Client: The target is a bacterial CBS domain-containing protein, and its site sets greasy helical surfaces beside acidic and basic side chains. How can a 63-residue minibinder cover the nonpolar parts without stranding those charges away from water?

The target sequence is: MKTVREILLDKGNQVWSVSPDSTVFEALQLMAEKNTGALLVMKEDRVAGIMTERDYARKVVLLGKVSKELLVKEIMSTTIFYVEPSFSTEDCMALMIDKRVRHLPVMHNGKLEGIISIGDVVKGVIDEKEFIISQLENYIKGERG

The starting binder is: DNNGRILTPKEVVYGVAAIYYLSQKGKYRKALAIAKQVAKRTTMKGAKELANEYIAELEEKLQ

The predicted pose of the binder on its target:
């Protein structure tokens, strides 16, 4: 089973961040520039939250709000779930499901080492398990058609 | 037929992974079918809510 360490070796360790007092518009610009769907929200040297494209879609666009008028701190997720490099992709998937999050920051020895997405984790789960996924489709569909 | 049989935690993990994987491949009807089964057959609150979110997203894509 692939680990978080292996995922980070493949995708890299870069994590992009903004201030809680940045506008949502500025955060979206950074996401576009860095081709990322999530940013850490840093206040001084502390992680204050995570802001994602999903937060924007749900908390700004669907509510008819204007991104240039909102601050990141108004829509960010403030409850953060961390993983370690030794976690397996299955462990990460289970955590993402249980906590309903699609991104997990990676911490090792008190230092932020990266961030992994649900896409990264699913790729790790599926690459060697395509046969298992096919069997699961049939198993889940076991009720009358 | 085991209609309503509760999925194990591992089956839920792989089921959610399959929803995402199939969605990324554009296989929306298959992804939706799995999402409905996960939502119906899990006792894990987080998994049920997540599957329902995927159902809404996938139904919109199929409209």
């Amino acid at each position: 089973m692939k680990t978080v360490r292996e995922i980070l070796l493949d995708k890299g360790n870069q994590v992009w961040s903004v201030s809680p007092d940045s506008t949502v518009f500025e955060a979206l610009q950074l996401m576009a520039e860095k081709n990322t769907g999530a940013l850490l929200v840093m206040k001084e040297d502390r992680v204050a939250g995570i802001m994602t494209e999903r937060d924007y879609a749900r908390k700004v666009v669907l509510l008819g709000k204007v991104s240039k008028e909102l601050l990141v701190k108004e829509i960010m997720s403030t409850t953060i779930f961390y993983v370690e490099p030794s976690f397996s992709t299955e462990d990460c998937m289970a955590l993402m499901i249980d906590k309903r999050v699609r991104h997990l920051p990676v911490m090792h020895n008190g230092k932020l080492e990266g961030i992994i997405s649900i896409g990264d984790v699913v790729k790790g789960v599926i690459d060697e398990k395509e046969f298992i996924i096919s069997q699961l489709e049939n198993y889940i569909k076991g009720e009358r058609g | 037929d085991n209609n309503g049989r509760i999925l194990t935690p591992k089956e839920v993990v792989y089921g959610v992974a399959a929803i995402y994987y199939l969605s990324q491949k554009g296989k929306y009807r298959k992804a939706l079918a799995i999402a409905k089964q996960v939502a119906k057959r899990t006792t894990m609150k987080g998994a049920k809510e997540l599957a329902n979110e995927y159902i809404a997203e996938l139904e919109e894509k199929l409209q």

Consultant: Every structure and effect here is computed by comparing predicted interfaces, and none is measured. At the start, the binder's first helix lies across target residues including Met93, Ile97 and Val122. Its second helix reaches the target's Glu137 and Ile140, and its third presents glutamates to the target's arginines. This design is the current lead.

Client: What happens with V13N in helix 1, Q37K in helix 2 and K45P in helix 3?

Consultant: The combination is predicted to be harmful. Binder Val13 originally rests against the target's Met93, Ala94 and Ile97, binder Gln37 meets target Ile140, and binder Lys45 has no regular partner. The variant cannot be placed reliably. A polar amide may suit the greasy patch poorly, and proline may disturb its helix, but the effects are not separated.

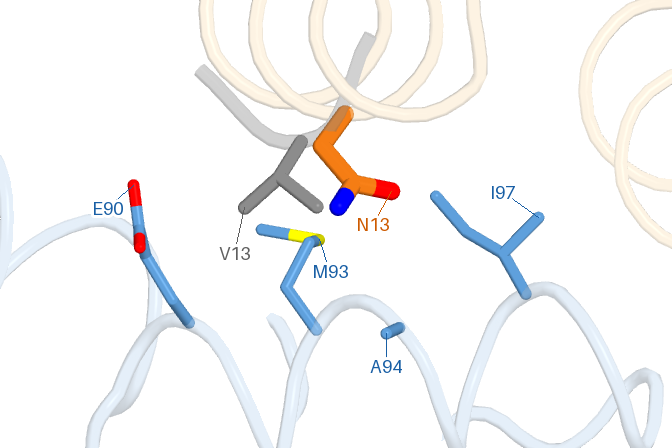
V13N near target Glu90, Met93, Ala94 and Ile97, with the old side chain gray, the new one orange and the target's residues blue. Each close-up shows one of several predicted models, with close polar atoms joined by dashes; the text goes by what most predictions agree on, which may be fewer bonds.

Client: And L7F in the opening loop, with Y14N and A17W in helix 1?

Consultant: The modelled interaction gets much weaker, with no dependable binding geometry. In the current lead, Leu7 contacts target Ile140 and Ala17 sits against target Val122. Binder Tyr14 hydrogen-bonds to the target's Glu90 and leans on its Val125 and Leu136. Asparagine could leave a gap while tryptophan crowds a tight spot.

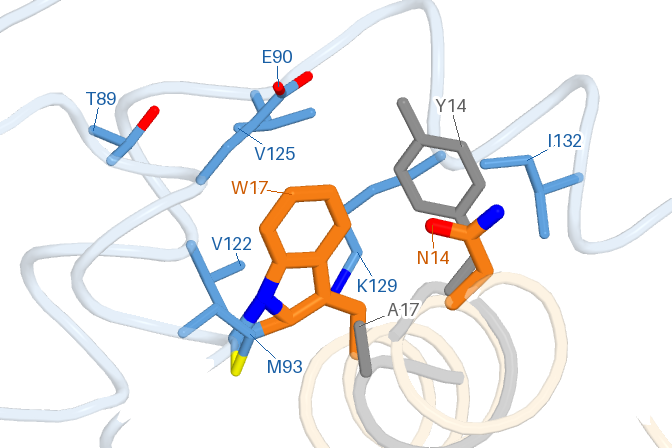
A17W and Y14N with target Thr89, Glu90, Met93, Val122, Val125, Lys129 and Ile132.

Client: How about E11Y and L22R in helix 1, plus E53W in helix 3?

Consultant: That is computed to be unfavorable, and the new contacts are uncertain. Binder Glu53 normally forms salt bridges with the target's Arg54, Arg58 and Arg100, which tryptophan cannot do. The variant also replaces binder Glu11, which hydrogen-bonds to target Tyr139, and binder Leu22, which lies against target Glu137, so the blame may be shared.

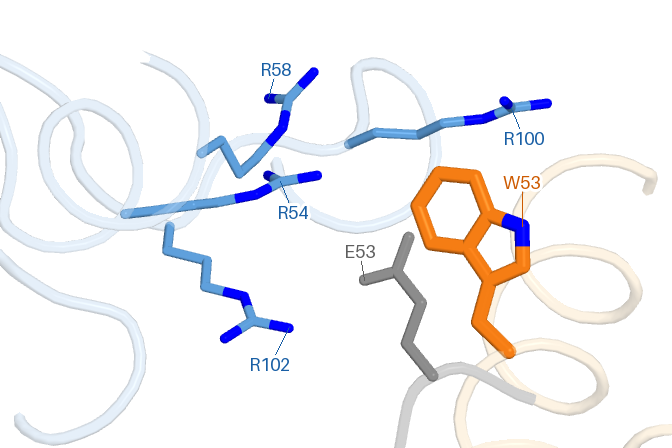
E53W among target Arg54, Arg58, Arg100 and Arg102.

Client: What about V13W and L22H, together with G46F in helix 3?

Consultant: This is expected to be a weaker binder. Binder Gly46 only grazes the target's Ile97, Asp98 and Arg100 beforehand, and no convincing arrangement emerges afterward. Large rings there and at binder position 13 might hold the helices off the surface, since hydrophobic bulk helps only where it fits.

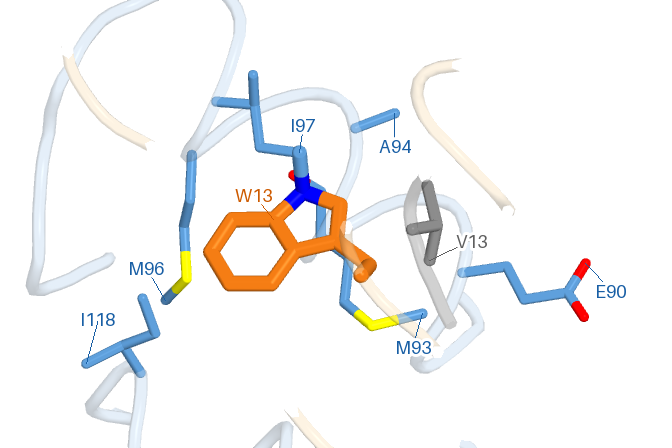
V13W beside target Glu90, Met93, Ala94, Met96, Ile97 and Ile118.

Client: Suppose helix 2 takes K30E, K40Q and R41A.

Consultant: The set is predicted to be harmless, without a gain, so it is not kept. Binder positions 30 and 40 have no lasting target contact before or after. Alanine gives up the hydrogen bond from binder Arg41 to the backbone of target Ile140, and the binder shifts, so that bond appears dispensable.

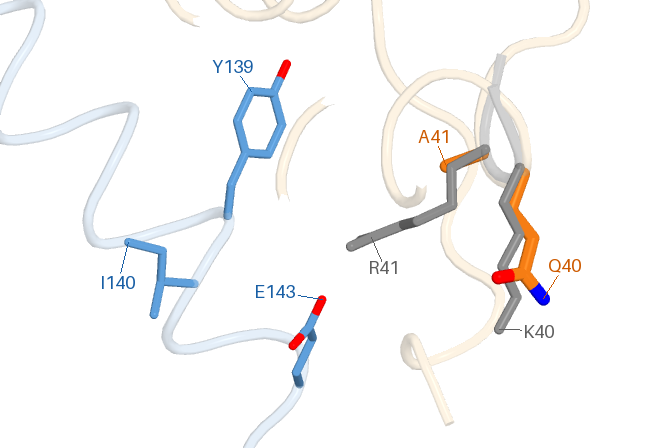
R41A and K40Q with target Tyr139, Ile140 and Glu143.

Client: What does D1S do, at the binder's amino terminus?

Consultant: The modelled interaction stays about the same. The aspartate brushes the target's Gly142, Glu143 and Arg144, whereas serine finds no settled partner. Binder Ile34 picks up a contact with target Ile140, with no net benefit, and the current lead stands.

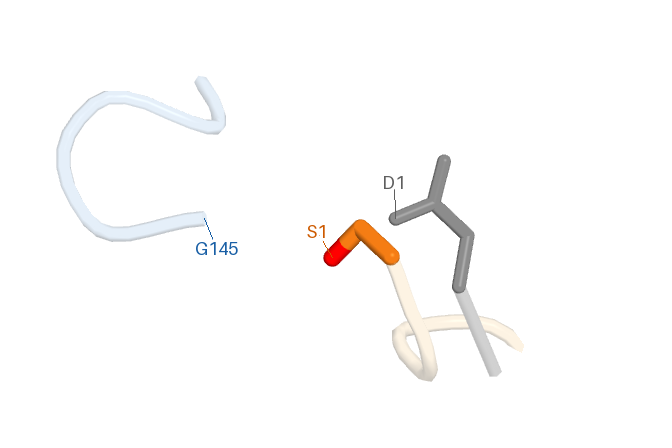
D1S near target Gly145, with the old binder laid onto the new pose.

Client: And K10Y in helix 1, combined with K30E and E53Y?

Consultant: Together they are predicted to be harmful, leaving the binder's placement unclear. Binder Lys10 only skims target Glu90 to begin with, and K30E already appears in a neutral variant. Suspicion therefore falls on binder Glu53, where a neutral ring again replaces a charge suited to the target's arginines.

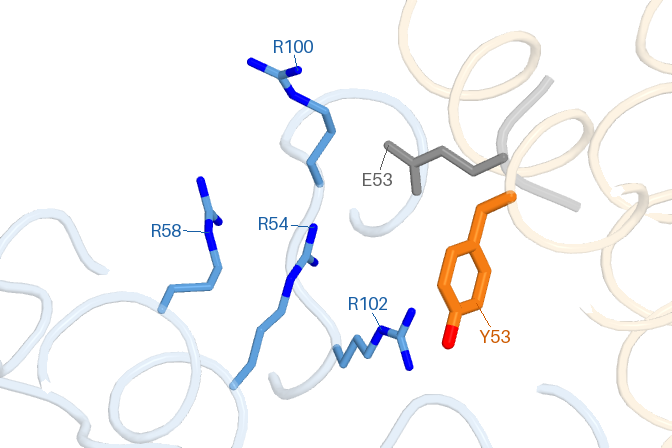
E53Y facing target Arg54, Arg58, Arg100 and Arg102.

Client: How does R5E in the opening loop fare with Y14R and L22K?

Consultant: The modelled interaction gets weaker, and there is no trustworthy structure to inspect. Binder Arg5 has only a glancing contact with target Tyr139 to lose. Replacing binder Tyr14 and Leu22 with flexible cations may cost more packing, even though the nearby target Glu90 and Glu137 carry the opposite charge.

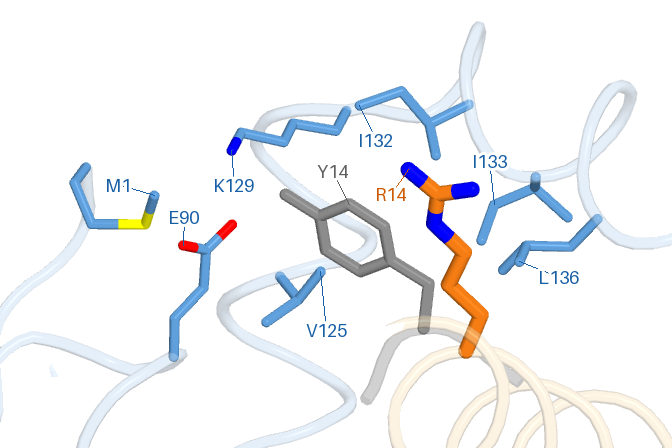
Y14R with target Met1, Glu90, Val125, Lys129, Ile132, Ile133 and Leu136.

Client: What about L7W alone?

Consultant: It is computed to be neutral and is not carried forward. Leucine rests on target Ile140, while tryptophan merely brushes target Tyr139, and binder Ala17 gains contact with target Val125. The larger ring apparently finds no pocket to fill.

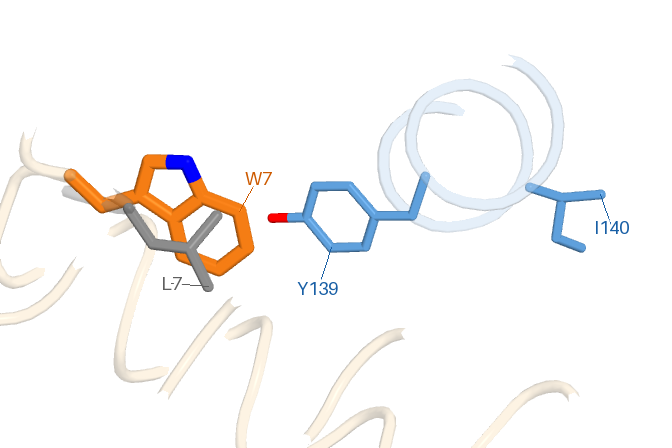
L7W beside target Tyr139 and Ile140.

Client: And E11D alone?

Consultant: That mutation is predicted to be harmless, and the current lead stays. Aspartate keeps the charge but is one carbon shorter. The hydrogen bond and packing with target Tyr139 give way to faint contacts with target Leu136 and Tyr139, suggesting that the original interaction contributes little.

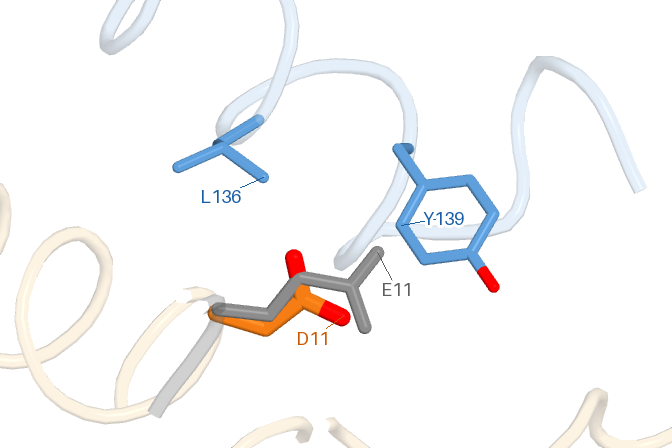
E11D near target Leu136 and Tyr139.

Client: What if E11D comes with Y14D and, in helix 3, E49D?

Consultant: Then a weaker binder is expected, with no reliable docked position. Since E11D alone is neutral, its companions are the likelier causes. Y14D removes a ring and could put an acid beside target Glu90, while E49D shortens a side chain that lies along target Arg100 and pairs with its charge.

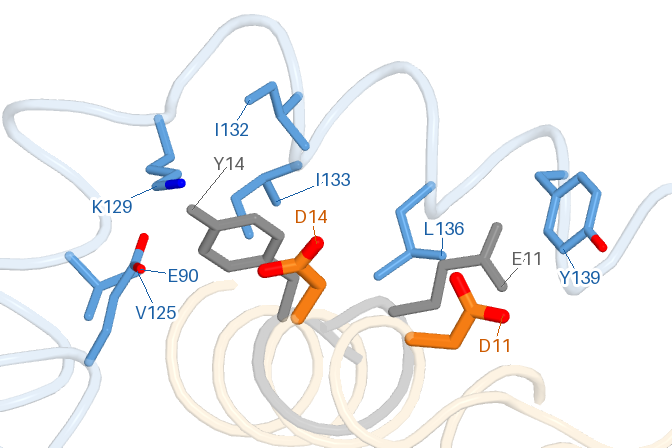
Y14D and E11D with target Glu90, Val125, Lys129, Ile132, Ile133, Leu136 and Tyr139.

Client: What does G46N do in helix 3?

Consultant: The modelled interaction gets much stronger, and this variant becomes the current lead. Where glycine hardly reaches the target, binder Asn46 hydrogen-bonds to the backbone of target Asp98 and nestles against target Asp98 and Arg100. A compact amide seems well matched to this polar edge of the greasy patch. The binder also repositions, and its Glu49 stops packing against target Arg100, so the gain may involve more than the new bond.

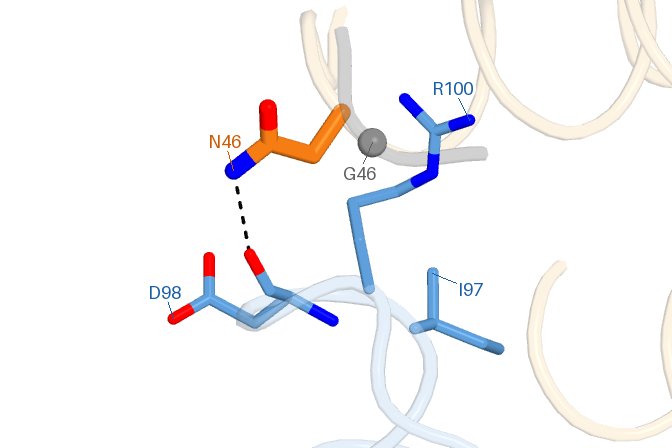
G46N beside target Ile97, Asp98 and Arg100.

Client: With Asn46 in the binder, how does Q37I fare?

Consultant: It is computed to be unfavorable. Binder Gln37 now lies against target Tyr139, and isoleucine reaches both that residue and target Ile140. Binder Tyr14, Ala18 and Ile34 also gain contacts with target Lys129, Ile133 and Ile140, respectively. These added contacts do not explain the decline.

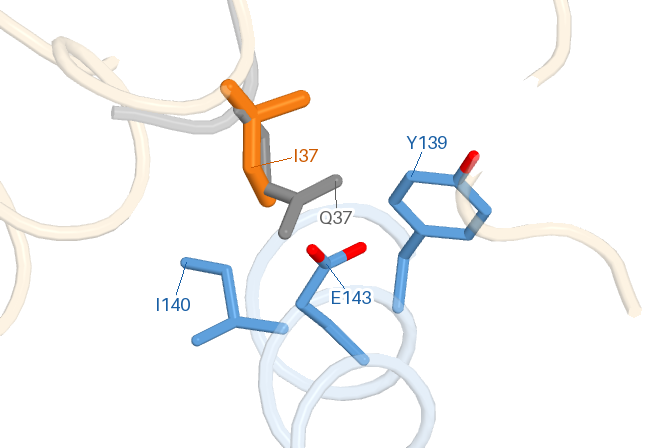
Q37I with target Tyr139, Ile140 and Glu143.

Client: And V12E in helix 1?

Consultant: That is predicted to be very harmful, although valine and glutamate both only graze target Ile97. The binder moves, and its Glu57 loses a salt bridge with target Arg54, while its Glu11, Tyr14 and Gln37 gain packing against target Tyr139, Leu136 and Ile140, respectively. Perhaps a charge is costly beside the nonpolar patch, or valine helps support the binder's own fold.

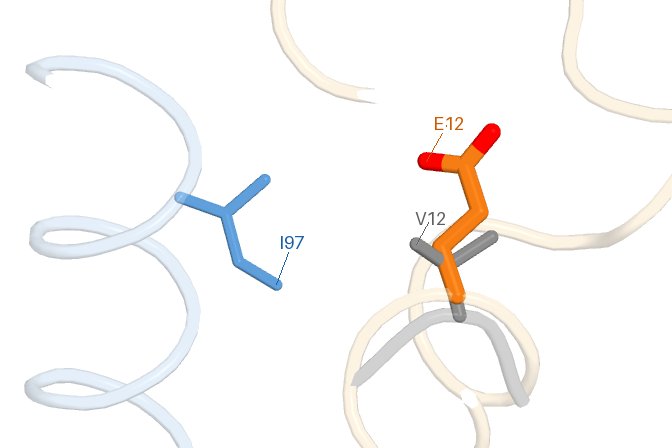
V12E next to target Ile97.

Client: What about L50Q, Y54E and E57D, all in helix 3?

Consultant: This variant is expected to be a much weaker binder. Binder Leu50 fits against the target's Ile97 and Arg100, whereas glutamine makes only slight contact with those and with target Met96 and Ile118. In the shifted complex, binder Glu54 forms a salt bridge with target Arg102, which the tyrosine only skimmed. Binder Asp57 keeps the bridge to target Arg54, and binder Tyr21 gains contact with target Ile133. Lost leucine packing plausibly outweighs the additions.

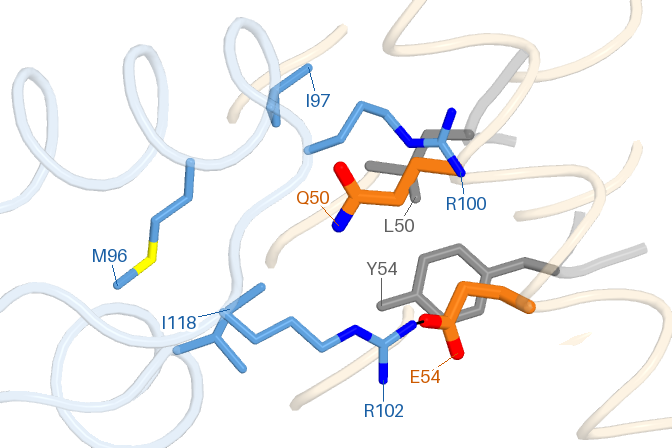
L50Q and Y54E with target Met96, Ile97, Arg100, Arg102 and Ile118.

Client: What does E57D do by itself?

Consultant: It is predicted to be harmless, though it is not adopted. Here the shorter acid loses the salt bridge to target Arg54 with little consequence. That points toward L50Q or Y54E in the previous variant, and suggests that losing this bridge does not explain V12E either.

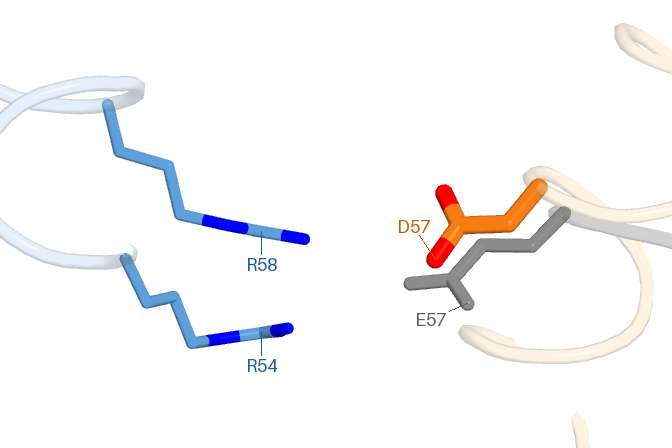
E57D near target Arg54 and Arg58.

Client: How about L7P in the loop, with K10M and G15A in helix 1?

Consultant: The modelled interaction gets weaker. Proline loses the contact that binder Leu7 now makes with target Tyr139, and G15A trades a faint contact with that tyrosine for one with target Leu136. Methionine touches target Glu90 but cannot keep the salt bridge binder Lys10 makes there, and binder Tyr14 loses its hydrogen bond to the same acid. Depriving that charge of these partners may be the cost.

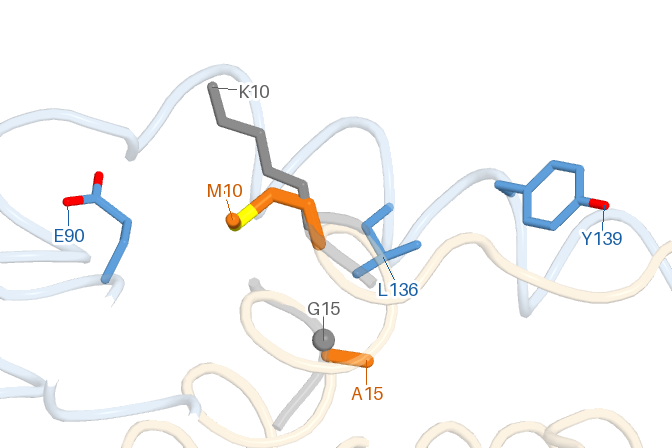
K10M and G15A with target Glu90, Leu136 and Tyr139.

Client: And L7F with G15R and A18K in helix 1?

Consultant: The combination is predicted to be helpful and becomes the current lead. Binder Phe7 and Arg15 make no persistent target contact, although their predecessors reach target Tyr139. Binder Lys18 brushes target Ile126, where alanine brushed target Leu136. The binder resettles, bringing its Val13 against target Ile97 and its Tyr14 against target Lys129. That may be the benefit, but no single mutation can take the credit. The tyrosine's hydrogen bond to target Glu90 disappears again, so it seems inessential.

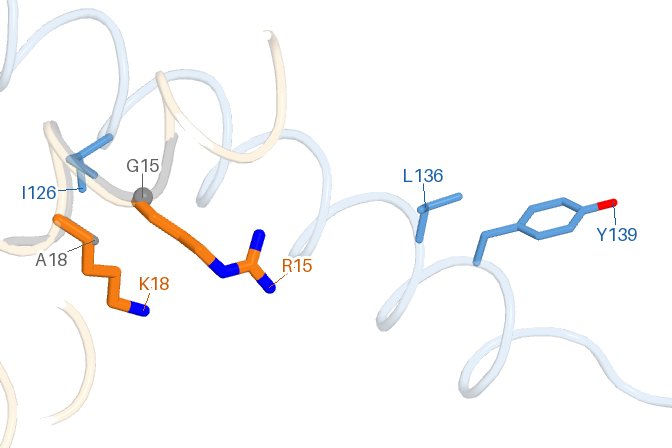
A18K and G15R with target Ile126, Leu136 and Tyr139.

Client: What happens with N46S, A47L and E57A in helix 3?

Consultant: They are computed to be strongly unfavorable, and the binder has no well-defined placement. Serine may be too short to reproduce binder Asn46's hydrogen bond and packing at target Asp98 and Arg100. Leucine may crowd the spot where binder Ala47 just reaches target Ile97. E57A removes the bridge to target Arg54, though E57D suggests that this matters less.

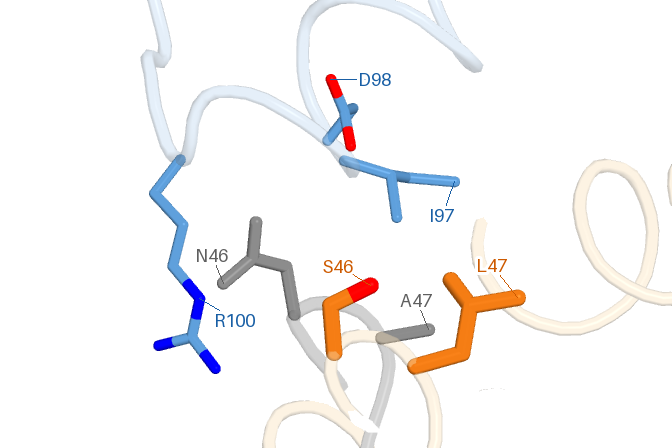
N46S and A47L beside target Ile97, Asp98 and Arg100.

Client: Which design comes out best overall?

Consultant: The one carrying L7F, G15R, A18K and G46N. It is expected to be a much stronger binder than the start, and its interface is predicted with confidence.

Its sequence is: DNNGRIFTPKEVVYRVAKIYYLSQKGKYRKALAIAKQVAKRTTMKNAKELANEYIAELEEKLQ

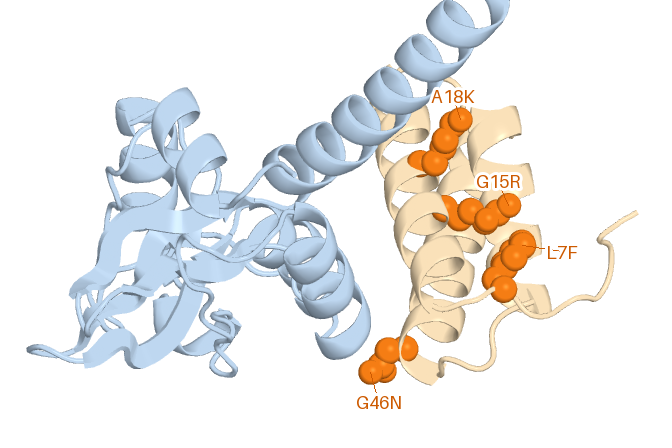
The whole final complex, with the target pale blue, the binder pale orange and the side chains that differ from the start as orange spheres.

Client: So what does this target want from a binder?

Consultant: The predictions favor a nonpolar face on helix 1. Binder Val13 and Val16 cover target Met93 and Ile97, and the small binder Ala17 fits against target Met93, Val122 and Val125. The binder's aromatic Tyr14, Tyr20 and Tyr21 extend that face to target Lys129, Ile118 and Ile126, respectively. Binder positions 16, 20 and 21 are never mutated, so their case rests on contacts alone.

On helix 3, they favor a compact amide at binder position 46 that hydrogen-bonds to the backbone of target Asp98, the only gain traced to a single mutation. They also appear to favor a hydrophobic binder Leu50 against target Ile97 and acids facing the arginines, with binder Glu49 at target Arg100 and binder Glu53 among target Arg54, Arg58 and Arg100. Binder positions 1, 7, 11 and 57 each tolerate the single mutation tried.

The predictions disfavor glutamate at binder position 12 and isoleucine at 37. Less directly, the combined mutations argue against polar or oversized replacements at 13, losing the ring at 14, bulk at 17, 46 or 47, a polar residue at 50 and aromatics at 53. Extra contacts alone do not ensure a stronger modelled interaction.